Design review of a minibinder against the copper chaperone PCu(A)C

The binder covered a patch of β-strands and neighbouring loops on PCu(A)C, a copper chaperone from Pseudomonadota. The surface offered methionines, aromatic rings and small hydrophobic side chains, interspersed with polar residues and exposed backbone. Every structure and binding outcome described here came from computation, with no experimental measurement behind it.

The target sequence, which may represent one domain of the protein: MAIAGLALTLAACGGTTTSLTVDDATYRAPLTDKSAGVAYFSITSSIQDKIIGLSSPQADRVEMHNSVTSAEGMASMVRLDSVDLPAGKSVIFGPGALHVMVFAPQPIAAGATFPIQIELESGRNETISFAQTLAPGR

The starting design, a helical minibinder of 65 residues: DSEYEEEVESYLSVMLQNAVDEYLKEGGKNKKKFFKKLYFIYLKYRKHKKLVIKLFKIVFKRLFN

Predicted structure:
Amino acid sequence: MAIAGLALTLAACGGTTTSLTVDDATYRAPLTDKSAGVAYFSITSSIQDKIIGLSSPQADRVEMHNSVTSAEGMASMVRLDSVDLPAGKSVIFGPGALHVMVFAPQPIAAGATFPIQIELESGRNETISFAQTLAPGR
Amino acid sequence: DSEYEEEVESYLSVMLQNAVDEYLKEGGKNKKKFFKKLYFIYLKYRKHKKLVIKLFKIVFKRLFN
């Protein structure tokens, strides 16, 4: 009952029953001035959808990649043009799996967030604030 | 391999950061798996060994400082 009232408020902006939830959005700044940053997140779409592009006003290029580790331990990365979002299923971008590369990002202050725009095949565009994480090993 | 030709420093650094983040997410316990991944990253980018060594030094300094 109470959930229906909240959905009506949000529906004025883009639709009645469609929801997109992003969780655990984190960004790590480049290791060096000449390298890319990395981002992770989890995303759940209420409808069958597809991520067809990523971008940021604070970077030259944002790409989706998948890390694959062979049985022998060899790592490789494959750039993806799109990622399917099955209805109601959480899709995870995390270390050693799907992840985001951020090329030529503008530096951000400690504690600031990094904006990444997510373009969906359904026509929805969402800007997500990614929380900056500190360098590895802290 | 277009990854190798275009932005070696970016791919190498992200591969390294992913390996470190995975190691830390597993509680910093699986050292054999971590160092095996570092070995294969070095092999993959052995034609750029100075860059590999540079990035390994940065990562190890941050891990232990």

Helix 1 of the binder lay across the patch and supplied most of the contacts. Its early turns met the target loop around S35 and A36, its middle crossed target V38, M77 and M101, and its later turns reached target R28, Y40 and P95. Helix 2 touched target G73 and M74, while helix 3 touched target L31 and A135. Each trial mutated the best design available at that point, called the parent, and was compared with it.

Trial 1. When M15E was introduced into the binder, binding was predicted to stay about the same. In the middle of helix 1, the methionine had rested against target A75, S76 and M77, whereas the glutamate only grazed A75 and M77. Binder K44 picked up a contact with target A75, and the salt bridge from binder E7 to target R61 disappeared, along with some packing by binder S10 and V14. The methionine's contacts therefore seemed dispensable, or were offset by these adjustments. The starting design remained the parent.

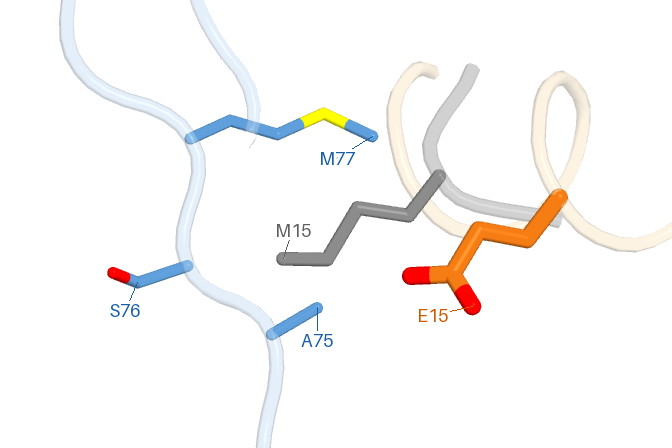
M15E beside target A75, S76 and M77, with the old side chain in gray, the new one in orange and the target's residues in blue. These views use one predicted model apiece and draw its polar contacts as dashes; the description keeps to bonds found in a majority of the models.

Trial 2. Carrying S10N, the binder was now predicted to bind the target more readily. Serine at this helix 1 position had packed against target S35, A36 and F103 and hydrogen-bonded to the A36 backbone, and asparagine did the same. Elsewhere, binder E22 gained a contact with target P95 and binder I58 lost its contact with target L31. The slightly longer amide may have fitted the loop more snugly, although the contacts alone did not explain the gain. S10N was carried forward in the new parent.

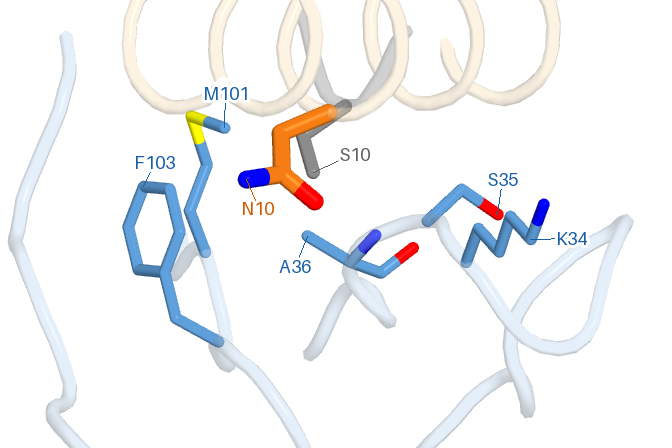
S10N with target K34, S35, A36, M101 and F103.

Trial 3. With Y11K, the binder was expected to bind the target far less avidly. The tyrosine on helix 1 had lain against target H65, M77, M101 and F103, and lysine retained only M77. Binder E7 also lost its salt bridge, while binder K44 gained a hydrogen bond to the backbone of target A75. A narrow, flexible chain with a charged tip was probably a poor substitute for a broad ring on this largely hydrophobic surface. The mutation was dropped.

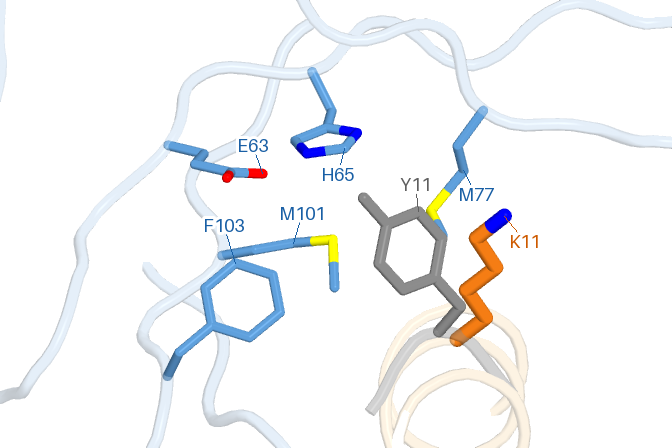
Y11K with target E63, H65, M77, M101 and F103.

Trial 4. When Y11H was introduced, the prediction was for much weaker binding. Histidine kept the tyrosine's contacts with target M77 and M101 but did not reach H65 or F103. Binder S13 lost its hydrogen bond to target S35, and binder Q17 gained a contact with target R28. A ring as such was apparently insufficient, since the smaller, more polar imidazole covered less of the site. The parent kept Y11.

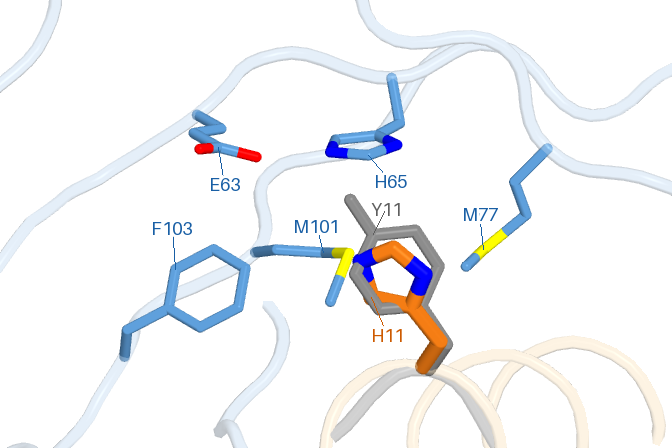
Y11H with target E63, H65, M77, M101 and F103.

Trial 5. Given Q17E, the binder was computed to bind much less readily. The glutamine, midway along helix 1, had hydrogen-bonded to the backbone of target A29 and packed against target L31 and V38. Glutamate kept L31 and formed a salt bridge with target R28, but gave up both the backbone bond and V38. An amide can donate a hydrogen bond to a backbone carbonyl, which a charged carboxylate cannot, and a carboxylate is also costlier to withdraw from water. The new salt bridge apparently fell well short of compensating, and Q17 stayed.

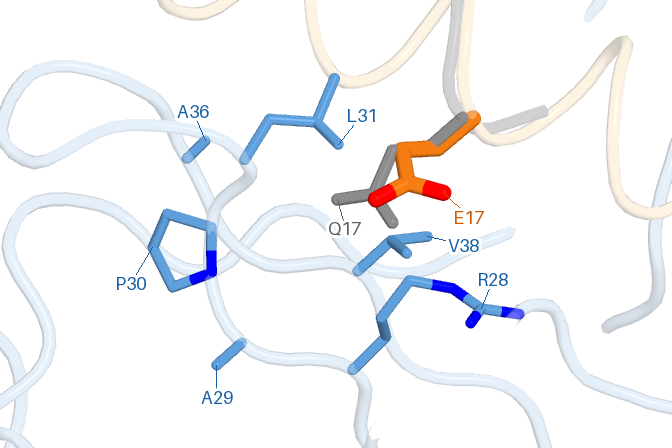
Q17E with target R28, A29, P30, L31, A36 and V38.

Trial 6. With N10S and F40K together, the binder was predicted to hold the target far less avidly. The restored serine kept the hydrogen bond to the target A36 backbone but lost the asparagine's packing. On helix 2, the phenylalanine had rested on target G73 and M74, whereas lysine found no stable partner. The whole binder shifted, with its Y11 leaving target H65 and M101 for A75 and S76. Losing the hydrophobic support from helix 2 may have allowed this movement, but the pair also undid the gain of trial 2, so the loss could not be assigned to F40K alone. Neither mutation was kept.

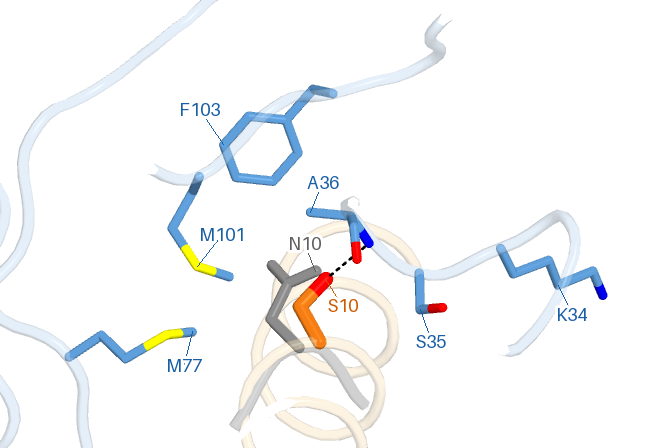
N10S, with the old binder laid onto the new pose, near target S35, A36, M77, M101 and F103.

Trial 7. When F40Y was introduced into the binder, predicted binding stayed about the same. Tyrosine preserved the phenylalanine's packing against target G73 and M74 and added a hydrogen bond to the backbone of target E72. A bond at the rim of an interface often just replaces one with water, which may be why it brought no clear benefit. The parent was unchanged.

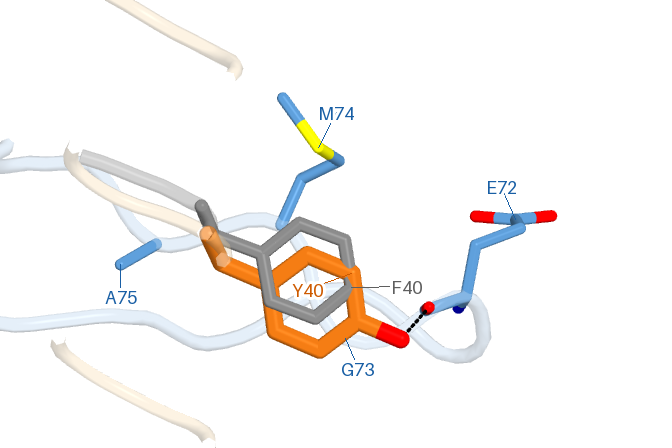
F40Y with target E72, G73, M74 and A75.

Trial 8. Bearing E22D, the binder was now expected to bind much less readily. Both the glutamate and the shorter aspartate touched target P95 from the later part of helix 1, and the only contact lost was between binder Y11 and target F103. These contacts did not account for so large a drop. Aspartate is less favourable in a helix than glutamate, so a disturbance of helix 1 was one possible cause. E22 was retained.

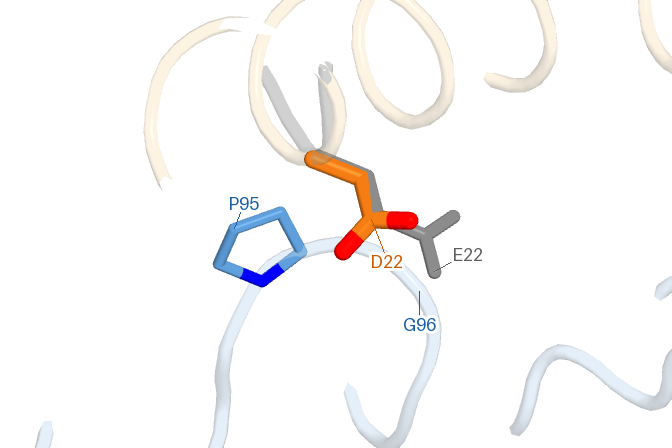
E22D with target P95 and G96.

Trial 9. With V20I, the modelled binder held the target just as before. Valine at this helix 1 position made only glancing contact with target P136, and isoleucine came no closer to a firm one. The extra carbon seemed to find nothing useful to fill, and the parent kept valine.

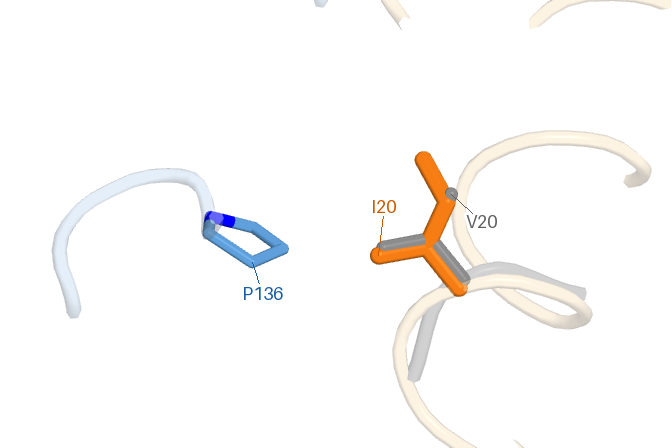
V20I beside target P136.

Trial 10. When N10Y and D21I were introduced together, binding was predicted to weaken greatly. No reliable placement of the binder emerged, so the new side chains had no contacts that could be interpreted. In the parent, N10 had fitted against target S35, A36 and F103, while D21 had formed a salt bridge with target R28, hydrogen-bonded to target Y40 and packed against Y40 and P95. Tyrosine may have been too bulky for the first site, and isoleucine could supply neither polar interaction at the second. Either change might have been responsible, and both were discarded.

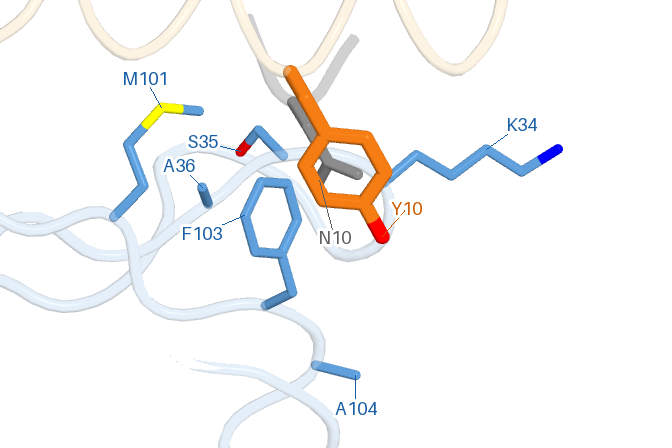
N10Y with target K34, S35, A36, M101, F103 and A104.

Trial 11. Carrying N18D and E22R, the binder was computed to bind less readily. The asparagine on helix 1 had packed against target H99 and hydrogen-bonded to it. Aspartate left H99, bonding instead to target Y40 and the G96 backbone and touching P95. Arginine at position 22 only brushed target P95 and G96, where glutamate had rested on P95. Placing a charge at position 18 may have cost more than its new bonds returned, though the effect could not be separated from the charge reversal at 22. The parent stood.

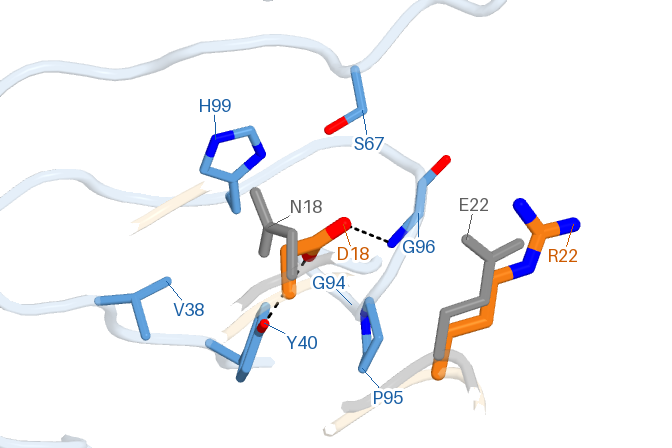
N18D and E22R with target V38, Y40, P95, G96 and H99.

Trial 12. With E7R, the binder was expected to bind less avidly. Near the start of helix 1, the glutamate had formed a salt bridge with target R61, and arginine made no lasting contact with the target. That bridge had vanished in trial 1 without an evident penalty, so bringing a positive charge near R61 may have mattered more than losing the bridge itself. E7 was retained.

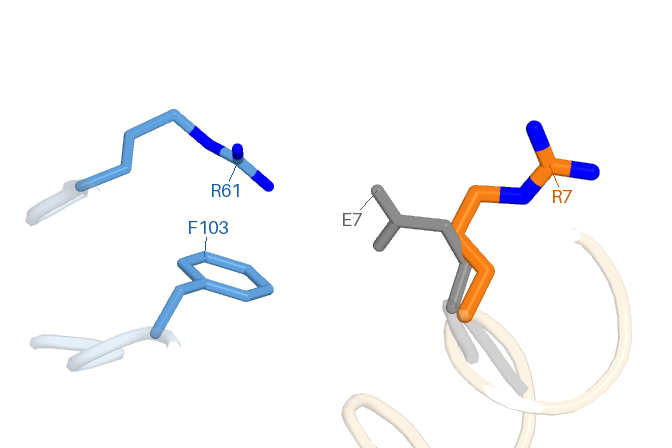
E7R with target R61 and F103.

Trial 13. When N18I and L63V were introduced together, binding was predicted to improve. Isoleucine gave up the asparagine's hydrogen bond to target H99, kept the packing against it and added contacts with target V38 and P95. On helix 3, leucine had touched target P136, whereas the shorter valine made no consistent contact. Binder E22 also lost its contact with target P95. Better hydrophobic filling at position 18 was a plausible explanation, but neither mutation was tested alone. Both were carried forward with S10N in the new parent.

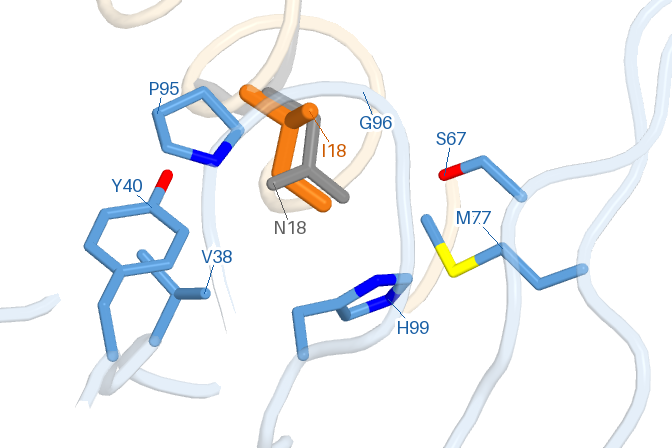
N18I with target V38, Y40, P95 and H99.

Trial 14. Given Y11F, the binder was predicted to bind the target as before. In this parent the tyrosine lay against target H65, M101 and F103, and phenylalanine kept the first two while exchanging F103 for M77. Taken with the lysine and histidine results, this suggested that the site needed a large hydrophobic ring and had little use for the hydroxyl. The parent kept tyrosine.

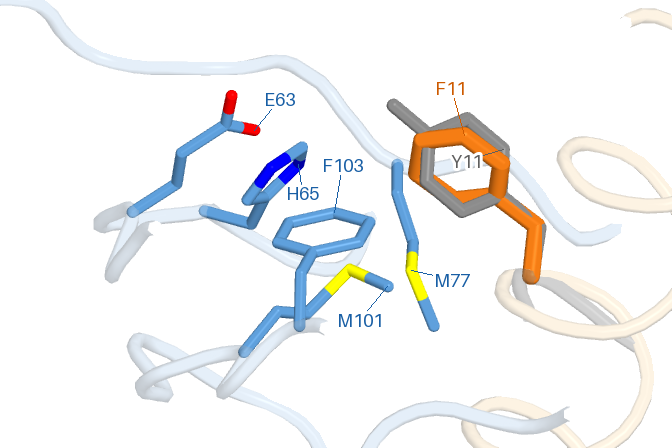
Y11F with target E63, H65, M77, M101 and F103.

Trial 15. With K25Q, the binder's computed affinity was about unchanged. Lysine and glutamine both rested on target P95 from the far end of helix 1. The contact probably relied on the aliphatic stem they share, leaving the charge unimportant. K25 remained in the parent.

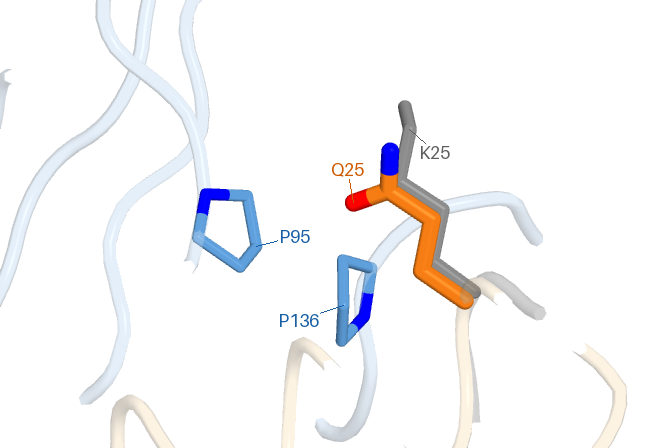
K25Q with target P95 and P136.

Trial 16. When I18H and F40L were introduced together, the prediction was for much weaker binding. Histidine kept the isoleucine's contacts with target P95 and H99 and made hydrogen bonds to target Y40 and H99, but lost V38. Leucine at binder position 40 still packed against target G73 and M74, as phenylalanine had. Binder Y11 and V14 lost contact with target F103 and A36, respectively. The changed contacts suggested that a polar ring at position 18 had unsettled helix 1, although a contribution from F40L could not be excluded. Both mutations were dropped.

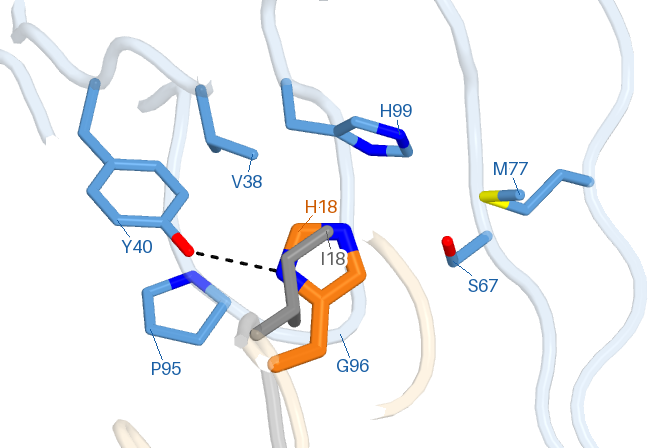
I18H with target V38, Y40, P95 and H99.

Trial 17. Carrying F40Y, this time on the parent from trial 13, the binder was expected to bind as readily as before. The tyrosine again kept the packing against target G73 and M74 and added a hydrogen bond to the target E72 backbone. The extra bond thus gave no clear advantage in either background, and it was not adopted.

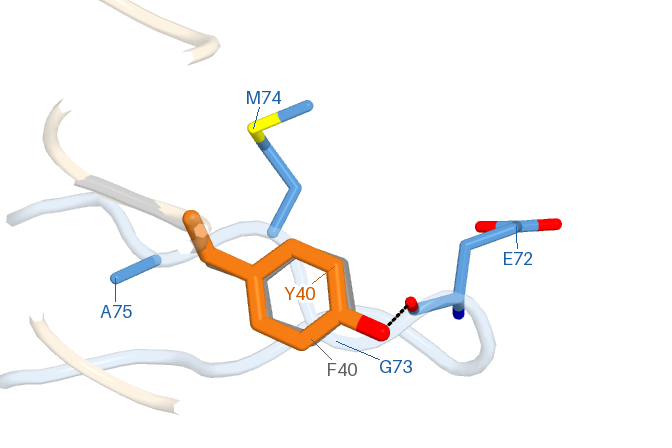
F40Y in trial 17, with target E72, G73, M74 and A75.

Trial 18. With F40M, the binder was predicted to hold the target about as avidly as its parent. Methionine covered target G73 and M74 just as phenylalanine had, suggesting that this contact could be made by a sizeable hydrophobic side chain with or without a ring. The parent kept F40.

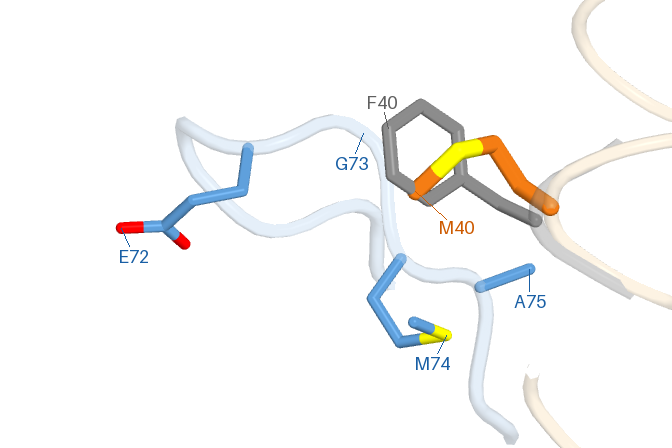
F40M with target E72, G73, M74 and A75.

The best design overall was the one from trial 13, carrying S10N, N18I and L63V. It had a confidently modelled interface and was predicted to bind far better than the starting design.

Its sequence: DSEYEEEVENYLSVMLQIAVDEYLKEGGKNKKKFFKKLYFIYLKYRKHKKLVIKLFKIVFKRVFN

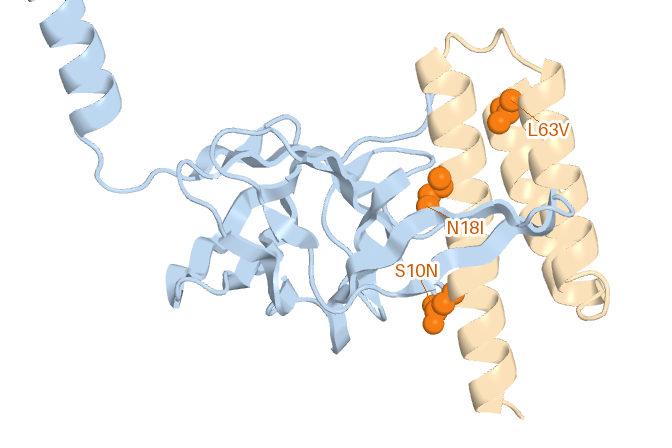
The whole final complex, with the target in pale blue, the binder in pale orange and the side chains that differ from the start as orange spheres.

Overall, the predictions favoured a helix that laid hydrophobic side chains across the target's strands and placed well-fitted polar groups beside them. Binder position 11 needed tyrosine or phenylalanine against target H65 and M101. Isoleucine at 18, against target V38, P95 and H99, belonged to the best design, although its benefit was seen only alongside L63V. Between them, binder V14 covered target A36, V38, M77 and M101 and was never varied. Among the polar positions, the predictions preferred asparagine to serine at 10, by the target A36 backbone, and glutamine to glutamate at 17, by the target A29 backbone. Binder D21 paired with target R28 and Y40 and appeared worth preserving, though it was changed only as part of a pair. On helix 2, position 40 accepted phenylalanine, tyrosine or methionine over target G73 and M74, and positions 15, 20 and 25 on helix 1 tolerated the substitutions tried.

The predictions argued against lysine or histidine at binder position 11, glutamate at 17, aspartate at 22 and arginine at 7. Aspartate or histidine at 18, tyrosine at 10 and lysine at 40 also warranted caution, with the reservation that each was tested alongside another mutation. New hydrogen bonds and salt bridges were poor guides to predicted improvement on this surface, which favoured keeping the hydrophobic packing and the existing bonds to the target's backbone intact.